Lysines make awkward neighbors for a hydrophobic patch: a binder must cover the nonpolar surface while leaving each charged tip either water or a polar partner. That was the problem at this site on the small ubiquitin-related modifier (SUMO) from Clupeocephala, where a lysine-bearing helix lies beside a strand and nearby loops.

Target sequence: MADEKPKEAVKTESNEHINLKVAGQDGSIVQFKIKRHTPLIKLMKAYCDRQGLAMRQIRFRFDGQPVNETDTPSQLEMEDEDTIDVFQQQTGGLI

Starting nanobody: EVQLVESGGGLVQPGGSLTLSCAASGSVSNFEFMAWYRQAPGKKRELVAGIFRAGLPVYADSVKGRFTISRDNAKNSVYLQMNSLRAEDTAVYYCAVDEDIMDDDYHWGQGTLVTVSS

Predicted structure:
């Protein structure tokens, strides 16, 4: 099978995985390979587990916008090698 | 080998409440993530709420404050309490469980219909 199809024309299950970088405020980078339909909350959980962080203490942003916990890379139109930023969440404002 | 039995769907008036239940049977696993997805006609299936084994819940913005997810690990069961239901909550709700957080190889239920209509 020739691989001449443009990847950006139609995104389907056949091009499911992308590599994403998660950048902490301490300068750390953790790279994940995930499916484009994976809820990003699962990546966030995996990141927290590897870093020894609590999910309730951090927030994730992509292109400066909050990542909703049920968003997927496909919904946010993420591309291979994109970066998700991690920020400390202020607990006093969470109600 | 893993069977999911869903219950609790039905017809309810706006503002009403329903509780969805899903029990996993068969070869018992420690599911890392248990969740409810829904699919309305003409829409893609979407994550409504999920809960990790340690009890951390996740909610879609559209249901925060109205729905509560919980799980009983001893029974391999997950529950969705739906309050203040709206017409836009009408959908087939699917139970999903996943043994490995990163692979999205869910076991899926057959779905239970929730209709919110006056």
């Amino acid at each position: 099978m020739a691989d001449e199809k443009p990847k950006e024309a139609v995104k389907t299950e056949s091009n499911e995985h992308i590599n994403l970088k998660v950048a902490g405020q301490d300068g750390s980078i953790v790279q994940f390979k995930i499916k484009r339909h994976t809820p990003l909350i699962k990546l966030m959980k995996a990141y927290c587990d590897r870093q020894g962080l609590a999910m309730r203490q951090i927030r994730f942003r992509f292109d400066g916008q909050p990542v909703n916990e049920t968003d997927t890379p496909s919904q946010l139109e993420m591309e291979d090698e994109d970066t998700i930023d991690v920020f400390q969440q202020q607990t006093g404002g969470l109600i | 080998e893993v069977q999911l039995v869903e219950s609790g769907g039905g017809l309810v008036q706006p503002g009403g409440s329903l509780t969805l239940s899903c029990a996993a049977s068969g070869s018992v696993s420690n599911f890392e993530f248990m969740a409810w997805y829904r699919q309305a006609p003409g829409k893609k299936r979407e994550l409504v709420a999920g809960i990790f084994r340690a009890g951390l819940p996740v909610y879609a913005d559209s249901v925060k404050g109205r729905f509560t997810i919980s799980r009983d690990n001893a029974k391999n069961s997950v529950y969705l309490q739906m309050n203040s239901l709206r017409a836009e909550d009408t959908a087939v709700y699917y139970c999903a469980v996943d043994e490995d957080i990163m692979d999205d190889d869910y076991h899926w239920g057959q779905g239970t219909l929730v209709t919110v209509s006056s």

Numbering runs sequentially along each chain and follows no antibody scheme. All structures and binding effects here were computed, and none was measured. Each variant was made from the best design up to that point, called the incumbent.

The first variant was F33W+Y59E. In the binder's CDR1, Phe33 rested against target Lys42, while Tyr59 in CDR2 only grazed target Glu69 and Thr70. Grafting the pair onto the starting design left its predicted grip about the same, and neither change was kept. Trp33 and Glu59 had the same partners as their predecessors, and binder Met102 gained contact with target Lys42. The larger ring apparently found little extra surface to cover.

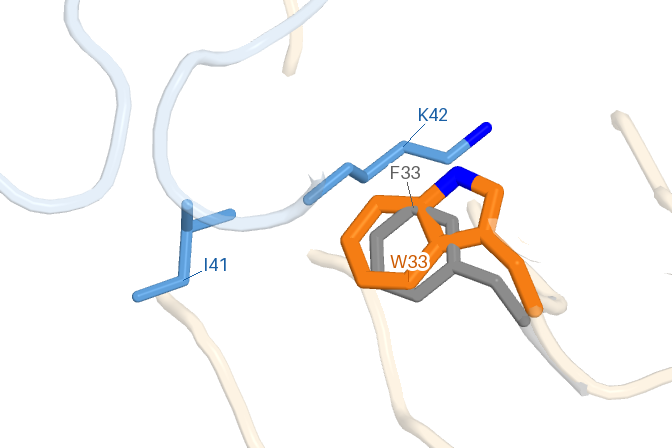
F33W near target Ile41 and Lys42, with the old binder laid onto the new pose, the old side chain gray, the new one orange and target residues blue. The close-ups each come from a single predicted structure, whose polar contacts are dashed; the text goes by what most predictions agree on, which may be fewer bonds.

M102L+D103S altered CDR3. Binder Met102 lay between the target's strand and helix, against Phe32, Ile34, Leu43 and Ala46, whereas binder Asp103 had no steady partner. These changes were expected to raise affinity, and the variant became the incumbent. Leu102 kept methionine's partners and added target Lys42, while Ser103 brushed target Lys35. Leucine may have filled the groove at a lower cost in flexibility, but removing the aspartate's charge could also have helped.

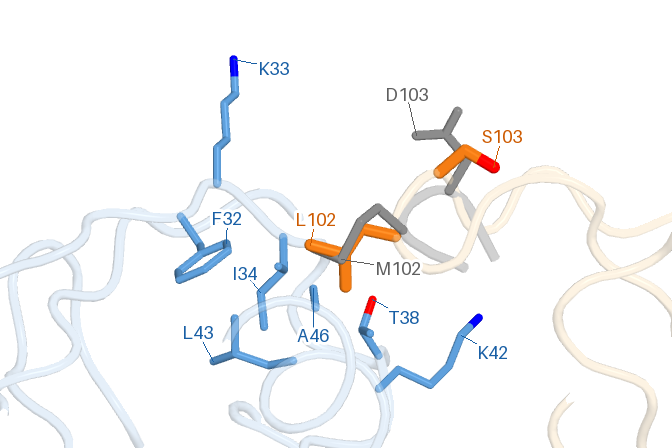
M102L+D103S beside target Phe32, Ile34, Lys42, Leu43 and Ala46.

P57Y+V58H replaced adjacent CDR2 residues. Pro57 skimmed target Glu69, and Val58 sat against target Ile41 and Glu69. Assuming the binder acquired both changes, the complex was predicted to be far less stable than the incumbent's. No reliable pose emerged from which to read new contacts. Losing proline's backbone constraint or putting a bulkier, polar ring beside Ile41 could each have been responsible.

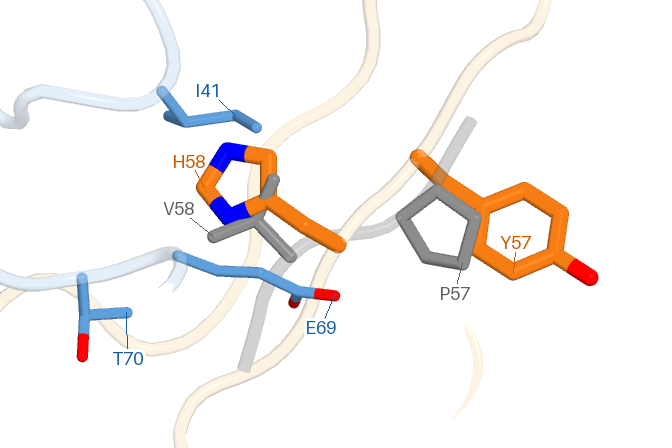
P57Y+V58H with target Ile41, Glu69 and Thr70.

L56E+L102Y involved the CDR2 leucine that touched target Met55 and the CDR3 leucine in the groove. The variant showed sharply reduced binding in the prediction, and its placement on the target was uncertain. A carboxylate is a poor partner for methionine, and tyrosine might have struggled to bury its hydroxyl, but the two effects were not separated.

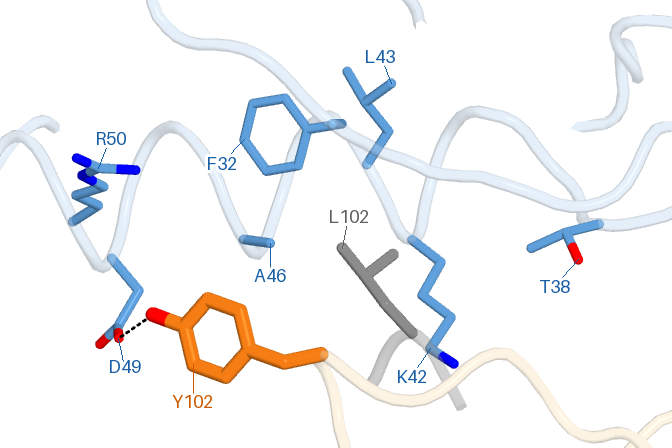
L102Y among target Phe32, Thr38, Lys42, Leu43 and Ala46.

F33W+F52W enlarged two binder rings: Phe33, against target Lys42, and Phe52 of CDR2, which lay across Ile41, Lys42 and Lys45 of the target helix. Modeling suggested that the pair loosened binding relative to the incumbent, though it gave no trustworthy pose. Since Trp33 had been tolerated in an earlier background, crowding from Trp52, or from the two indoles together, seemed plausible.

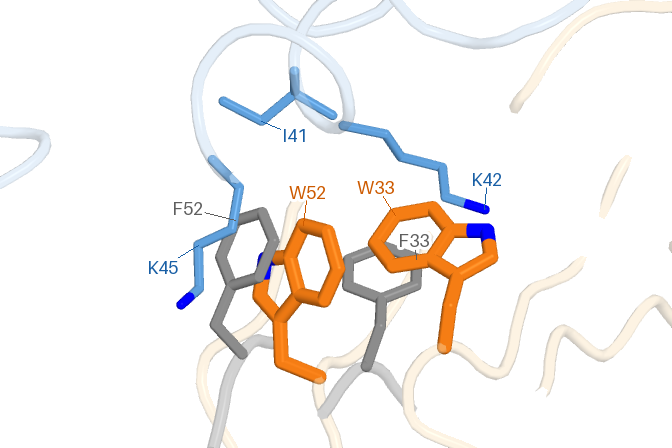
F33W+F52W facing target Ile41, Lys42 and Lys45.

F52L+I101L changed that same Phe52 along with Ile101 of CDR3, which leaned on target Lys42 and Lys45 and made a backbone hydrogen bond to Lys42. In the presence of both leucines, predicted binding appeared diminished. Leu101 preserved those interactions and also reached target Ala46, while Leu52 held target Ile41 and Lys45 but lost Lys42. That loss may have mattered, as may the different branching at position 101.

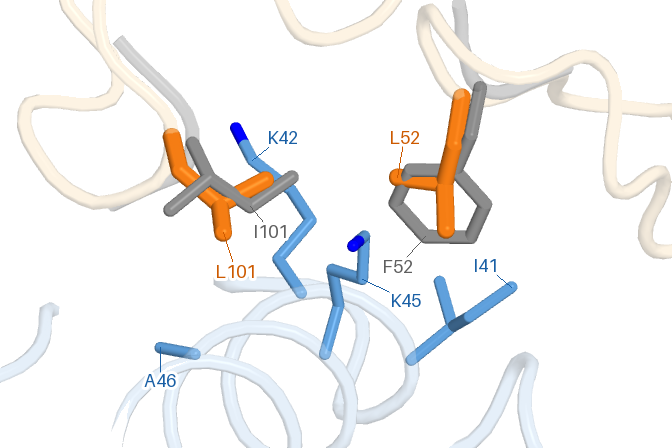
F52L+I101L alongside target Ile41, Lys42, Lys45 and Ala46.

F52V alone swapped the ring lying on target Ile41, Lys42 and Lys45 for a short, branched side chain. Grafting it onto the incumbent loosened the modeled grip. Val52 retained Ile41 and Lys45 but not Lys42, and binder Val58 picked up target Thr70. In this background, valine apparently could not make up for the surface the ring had covered.

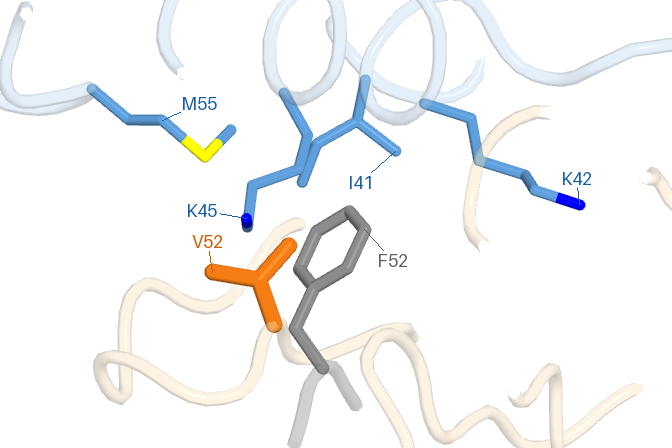
F52V with target Ile41, Lys42, Lys45 and Met55.

V58A+D98L shortened the valine next to target Ile41 and Glu69 and replaced the CDR3 aspartate that formed a salt bridge with target Lys42. Together they were expected to lower affinity greatly, and the binder could not be placed with confidence. Leucine cannot pair with a charge, so a partly buried lysine deprived of a partner was a reasonable suspect.

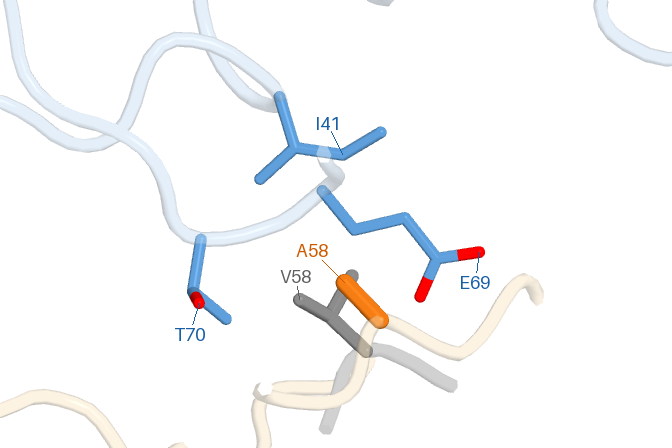
V58A, from the V58A+D98L variant, near target Ile41, Glu69 and Thr70.

V58A was then made by itself, again trimming the side chain that met target Ile41 and Glu69. With this change, the complex was predicted to be more stable, and the variant became the incumbent. Ala58 touched the same residues, so the contacts did not explain the gain, though a smaller group may have eased a tight fit. The result pointed to D98L as the source of the preceding loss.

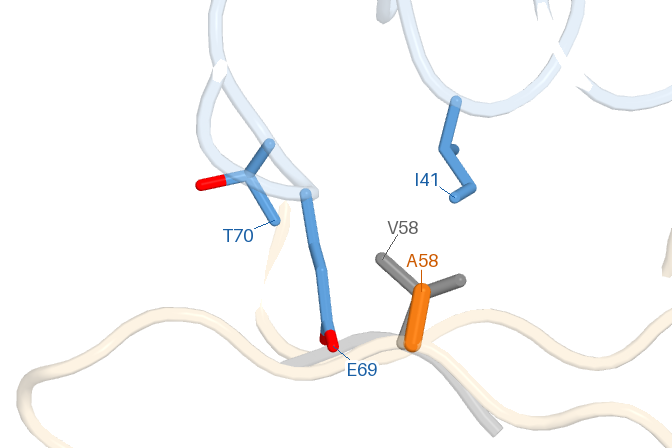
V58A beside target Ile41, Glu69 and Thr70.

N30S+F52V combined a change at Asn30, a CDR1 residue with no lasting target contact, with removal of the ring over target Ile41, Lys42 and Lys45. The variant showed essentially unchanged computed binding and was not kept. Val52 again lost Lys42, while binder Phe33 gained target Ile41. Target Glu69 lost a backbone hydrogen bond with binder Tyr59 and a salt bridge with binder Lys64. Gains and losses may have roughly cancelled.

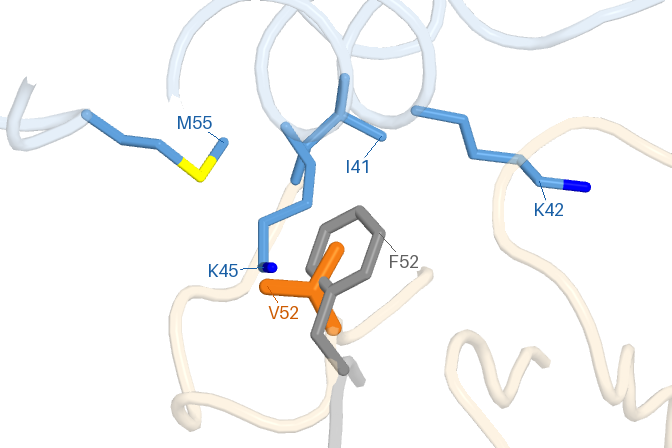
F52V, from the N30S+F52V variant, near target Ile41, Lys42, Lys45 and Met55.

N30S on its own replaced only the asparagine that lay clear of the target. The modeled complex suggested no real change in binding, and the incumbent stayed. Ser30 found no steady partner either. This implied that the newly acquired Ala58, more than Ser30, had made Val52 tolerable.

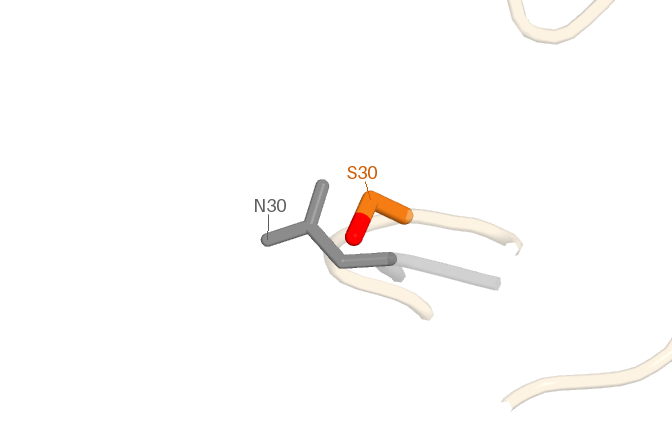
N30S, with no target residue close enough to be drawn.

F52V+L56V shortened two CDR2 side chains. Phe52 still covered target Ile41, Lys42 and Lys45, and Leu56 by now touched target Lys45 and Met55. In the presence of both valines, predicted binding appeared enhanced, and this variant became the incumbent. The pose shifted, with Val52 meeting target Ile41, Lys45 and Met55, and Val56 meeting Met55.

Elsewhere, binder Glu32 gained a salt bridge to target Lys45, binder Phe33 reached target Ile41, and binder Asp61 hydrogen-bonded to target Asn68. The links from binder Tyr59 and Lys64 to target Glu69 were lost. Because Val52 had brought no gain alongside Leu56, the two smaller residues probably worked together to let the loop settle differently.

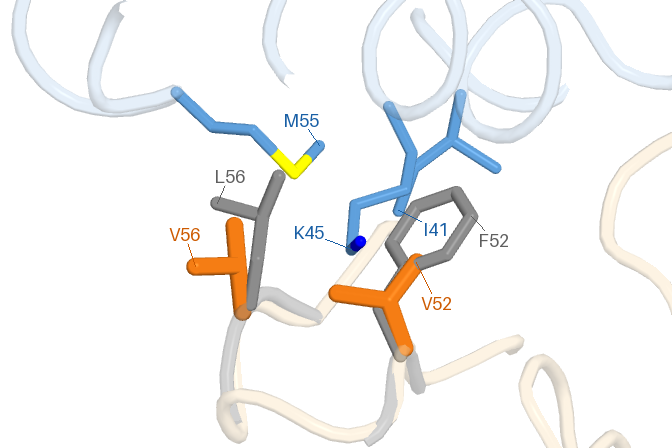
F52V+L56V with target Ile41, Lys45 and Met55, the old binder laid onto the new pose.

G50F put a ring on a CDR2 glycine that only just reached target Ile41. Grafting it onto the incumbent greatly loosened the predicted grip and left no dependable pose. Most likely there was too little room here for so large a side chain.

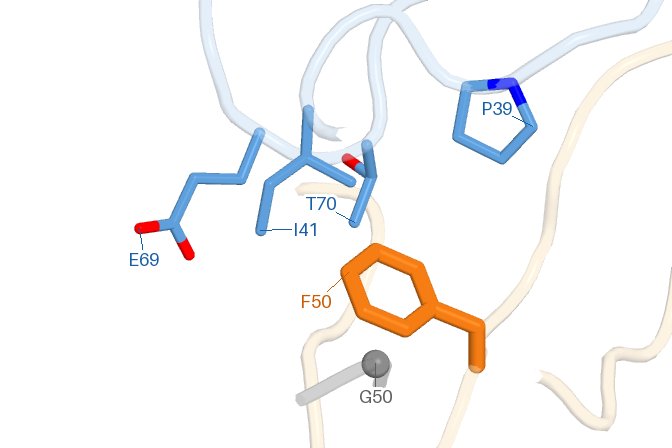
G50F near target Pro39, Ile41, Glu69 and Thr70.

V52F+P57T restored phenylalanine where binder Val52 contacted target Ile41, Lys45 and Met55, and replaced Pro57, which now grazed target Ile41. The pair was expected to lower affinity. The pose shifted, Phe52 traded Met55 for target Lys42, and Thr57 skimmed target Glu69. The earlier links to Glu69 returned and binder Lys44 paired with target Glu13, but binder Phe33 and Asp61 lost target Ile41 and Asn68, respectively. The ring may have forced the older arrangement, although losing proline could also have contributed.

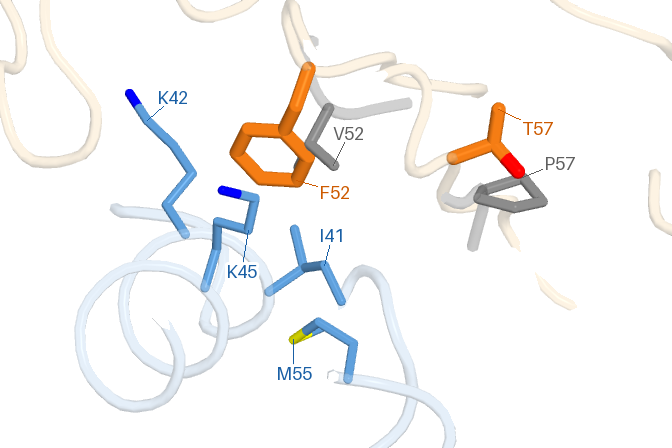
V52F+P57T with target Ile41, Lys42, Lys45 and Met55.

V56L+S103M lengthened binder Val56, which rested on target Met55, and Ser103, which lightly touched target Lys35. Assuming both changes, the modeled complex was far less stable. Leu56 and Met103 kept the same partners, so the contacts offered no explanation. Undoing L56V may have accounted for part of the loss, but neither change was isolated.

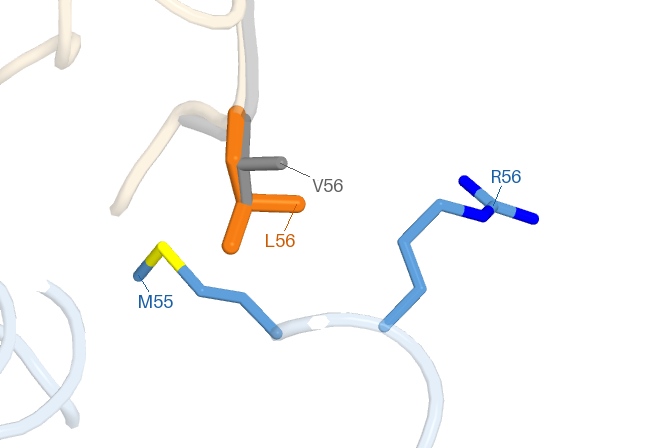
V56L beside target Met55 and Arg56.

V56M+L102F enlarged the valine on target Met55 and the leucine that now lay against target Phe32, Ile34, Lys42 and Ala46. The variant showed much weaker predicted binding. Met56 kept its partner, and Phe102 added target Thr38 and Leu43. Binder Phe33 reached target Pro39, and binder Ser103 made a backbone hydrogen bond to target Lys35. However, binder Glu32 lost its salt bridge to target Lys45, and binder Ile101 left target Ala46. The extra bulk may have gained contacts at the expense of fit along the helix.

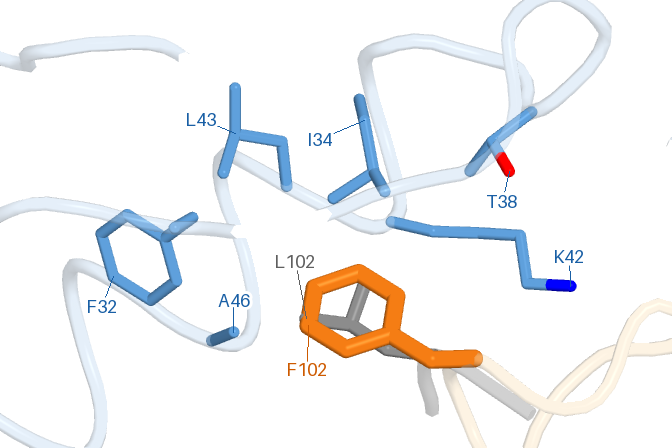
L102F among target Phe32, Ile34, Thr38, Lys42, Leu43 and Ala46.

I101W+Y106D altered two CDR3 residues around target Lys42. Ile101 made a backbone hydrogen bond to it and lay against it, Lys45 and Ala46, while Tyr106 also hydrogen-bonded to it. The modeled complex suggested far looser binding than the incumbent's. Asp106 formed a salt bridge to Lys42, and Trp101 kept its neighbors but lost the backbone bond. Binder Val56, Ala58 and Leu102 came away from target Met55, Ile41 and Ile34, respectively. The indole may have wedged the surfaces apart, though the added charge could have shared the blame.

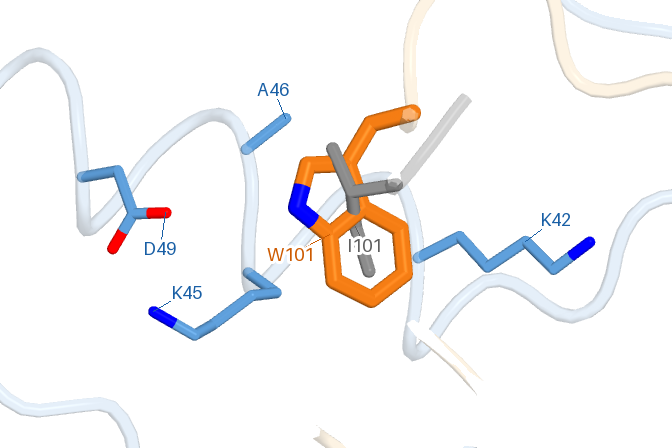
I101W next to target Lys42, Lys45, Ala46 and Asp49.

The best design overall carried F52V+L56V+V58A+M102L+D103S. It was predicted to bind far better than the starting nanobody, with moderate confidence in the modeled interface.

Final sequence: EVQLVESGGGLVQPGGSLTLSCAASGSVSNFEFMAWYRQAPGKKRELVAGIVRAGVPAYADSVKGRFTISRDNAKNSVYLQMNSLRAEDTAVYYCAVDEDILSDDYHWGQGTLVTVSS

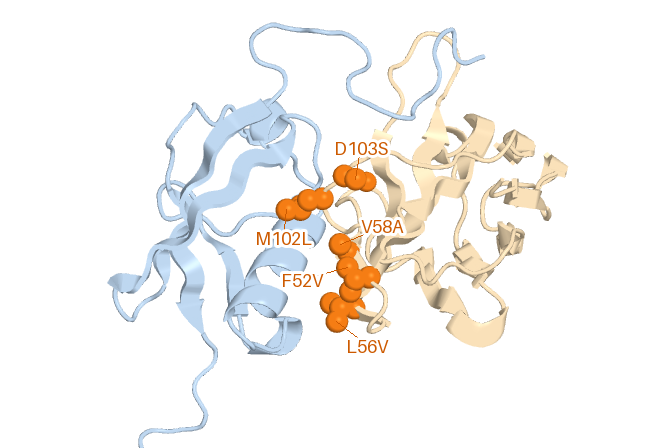
The whole final complex, with the target pale blue, the binder pale orange and side chains that differ from the start shown as orange spheres.

The predictions favored a binder that gave the target's helix lysines polar partners. Target Lys42 received salt bridges from binder Asp98 and Asp104, a hydrogen bond from Tyr106 and a backbone hydrogen bond from Ile101, while target Lys45 paired with binder Glu32. Nonpolar contact came from binder Leu102 in the groove between strand and helix, Phe33 on target Ile41 and Lys42, and framework Leu47 on target Pro39 and Thr70. At the edge, binder Tyr59 and Asp61 hydrogen-bonded to target Asn68. Binder positions 32, 47, 61 and 104 were never varied, so their roles rested on modeled contacts alone.

Facing target Ile41 and Met55, the predictions favored small, nonpolar CDR2 residues: Gly50, Ala58, and Val52 together with Val56. They disfavored a ring at binder position 50 and, by inference, loss of the acid at 98. Variants with large aromatics at 101 or 102 also fared badly, though always in combination with another change. Overall, the predictions favored compact side chains and paired lysine charges over added bulk.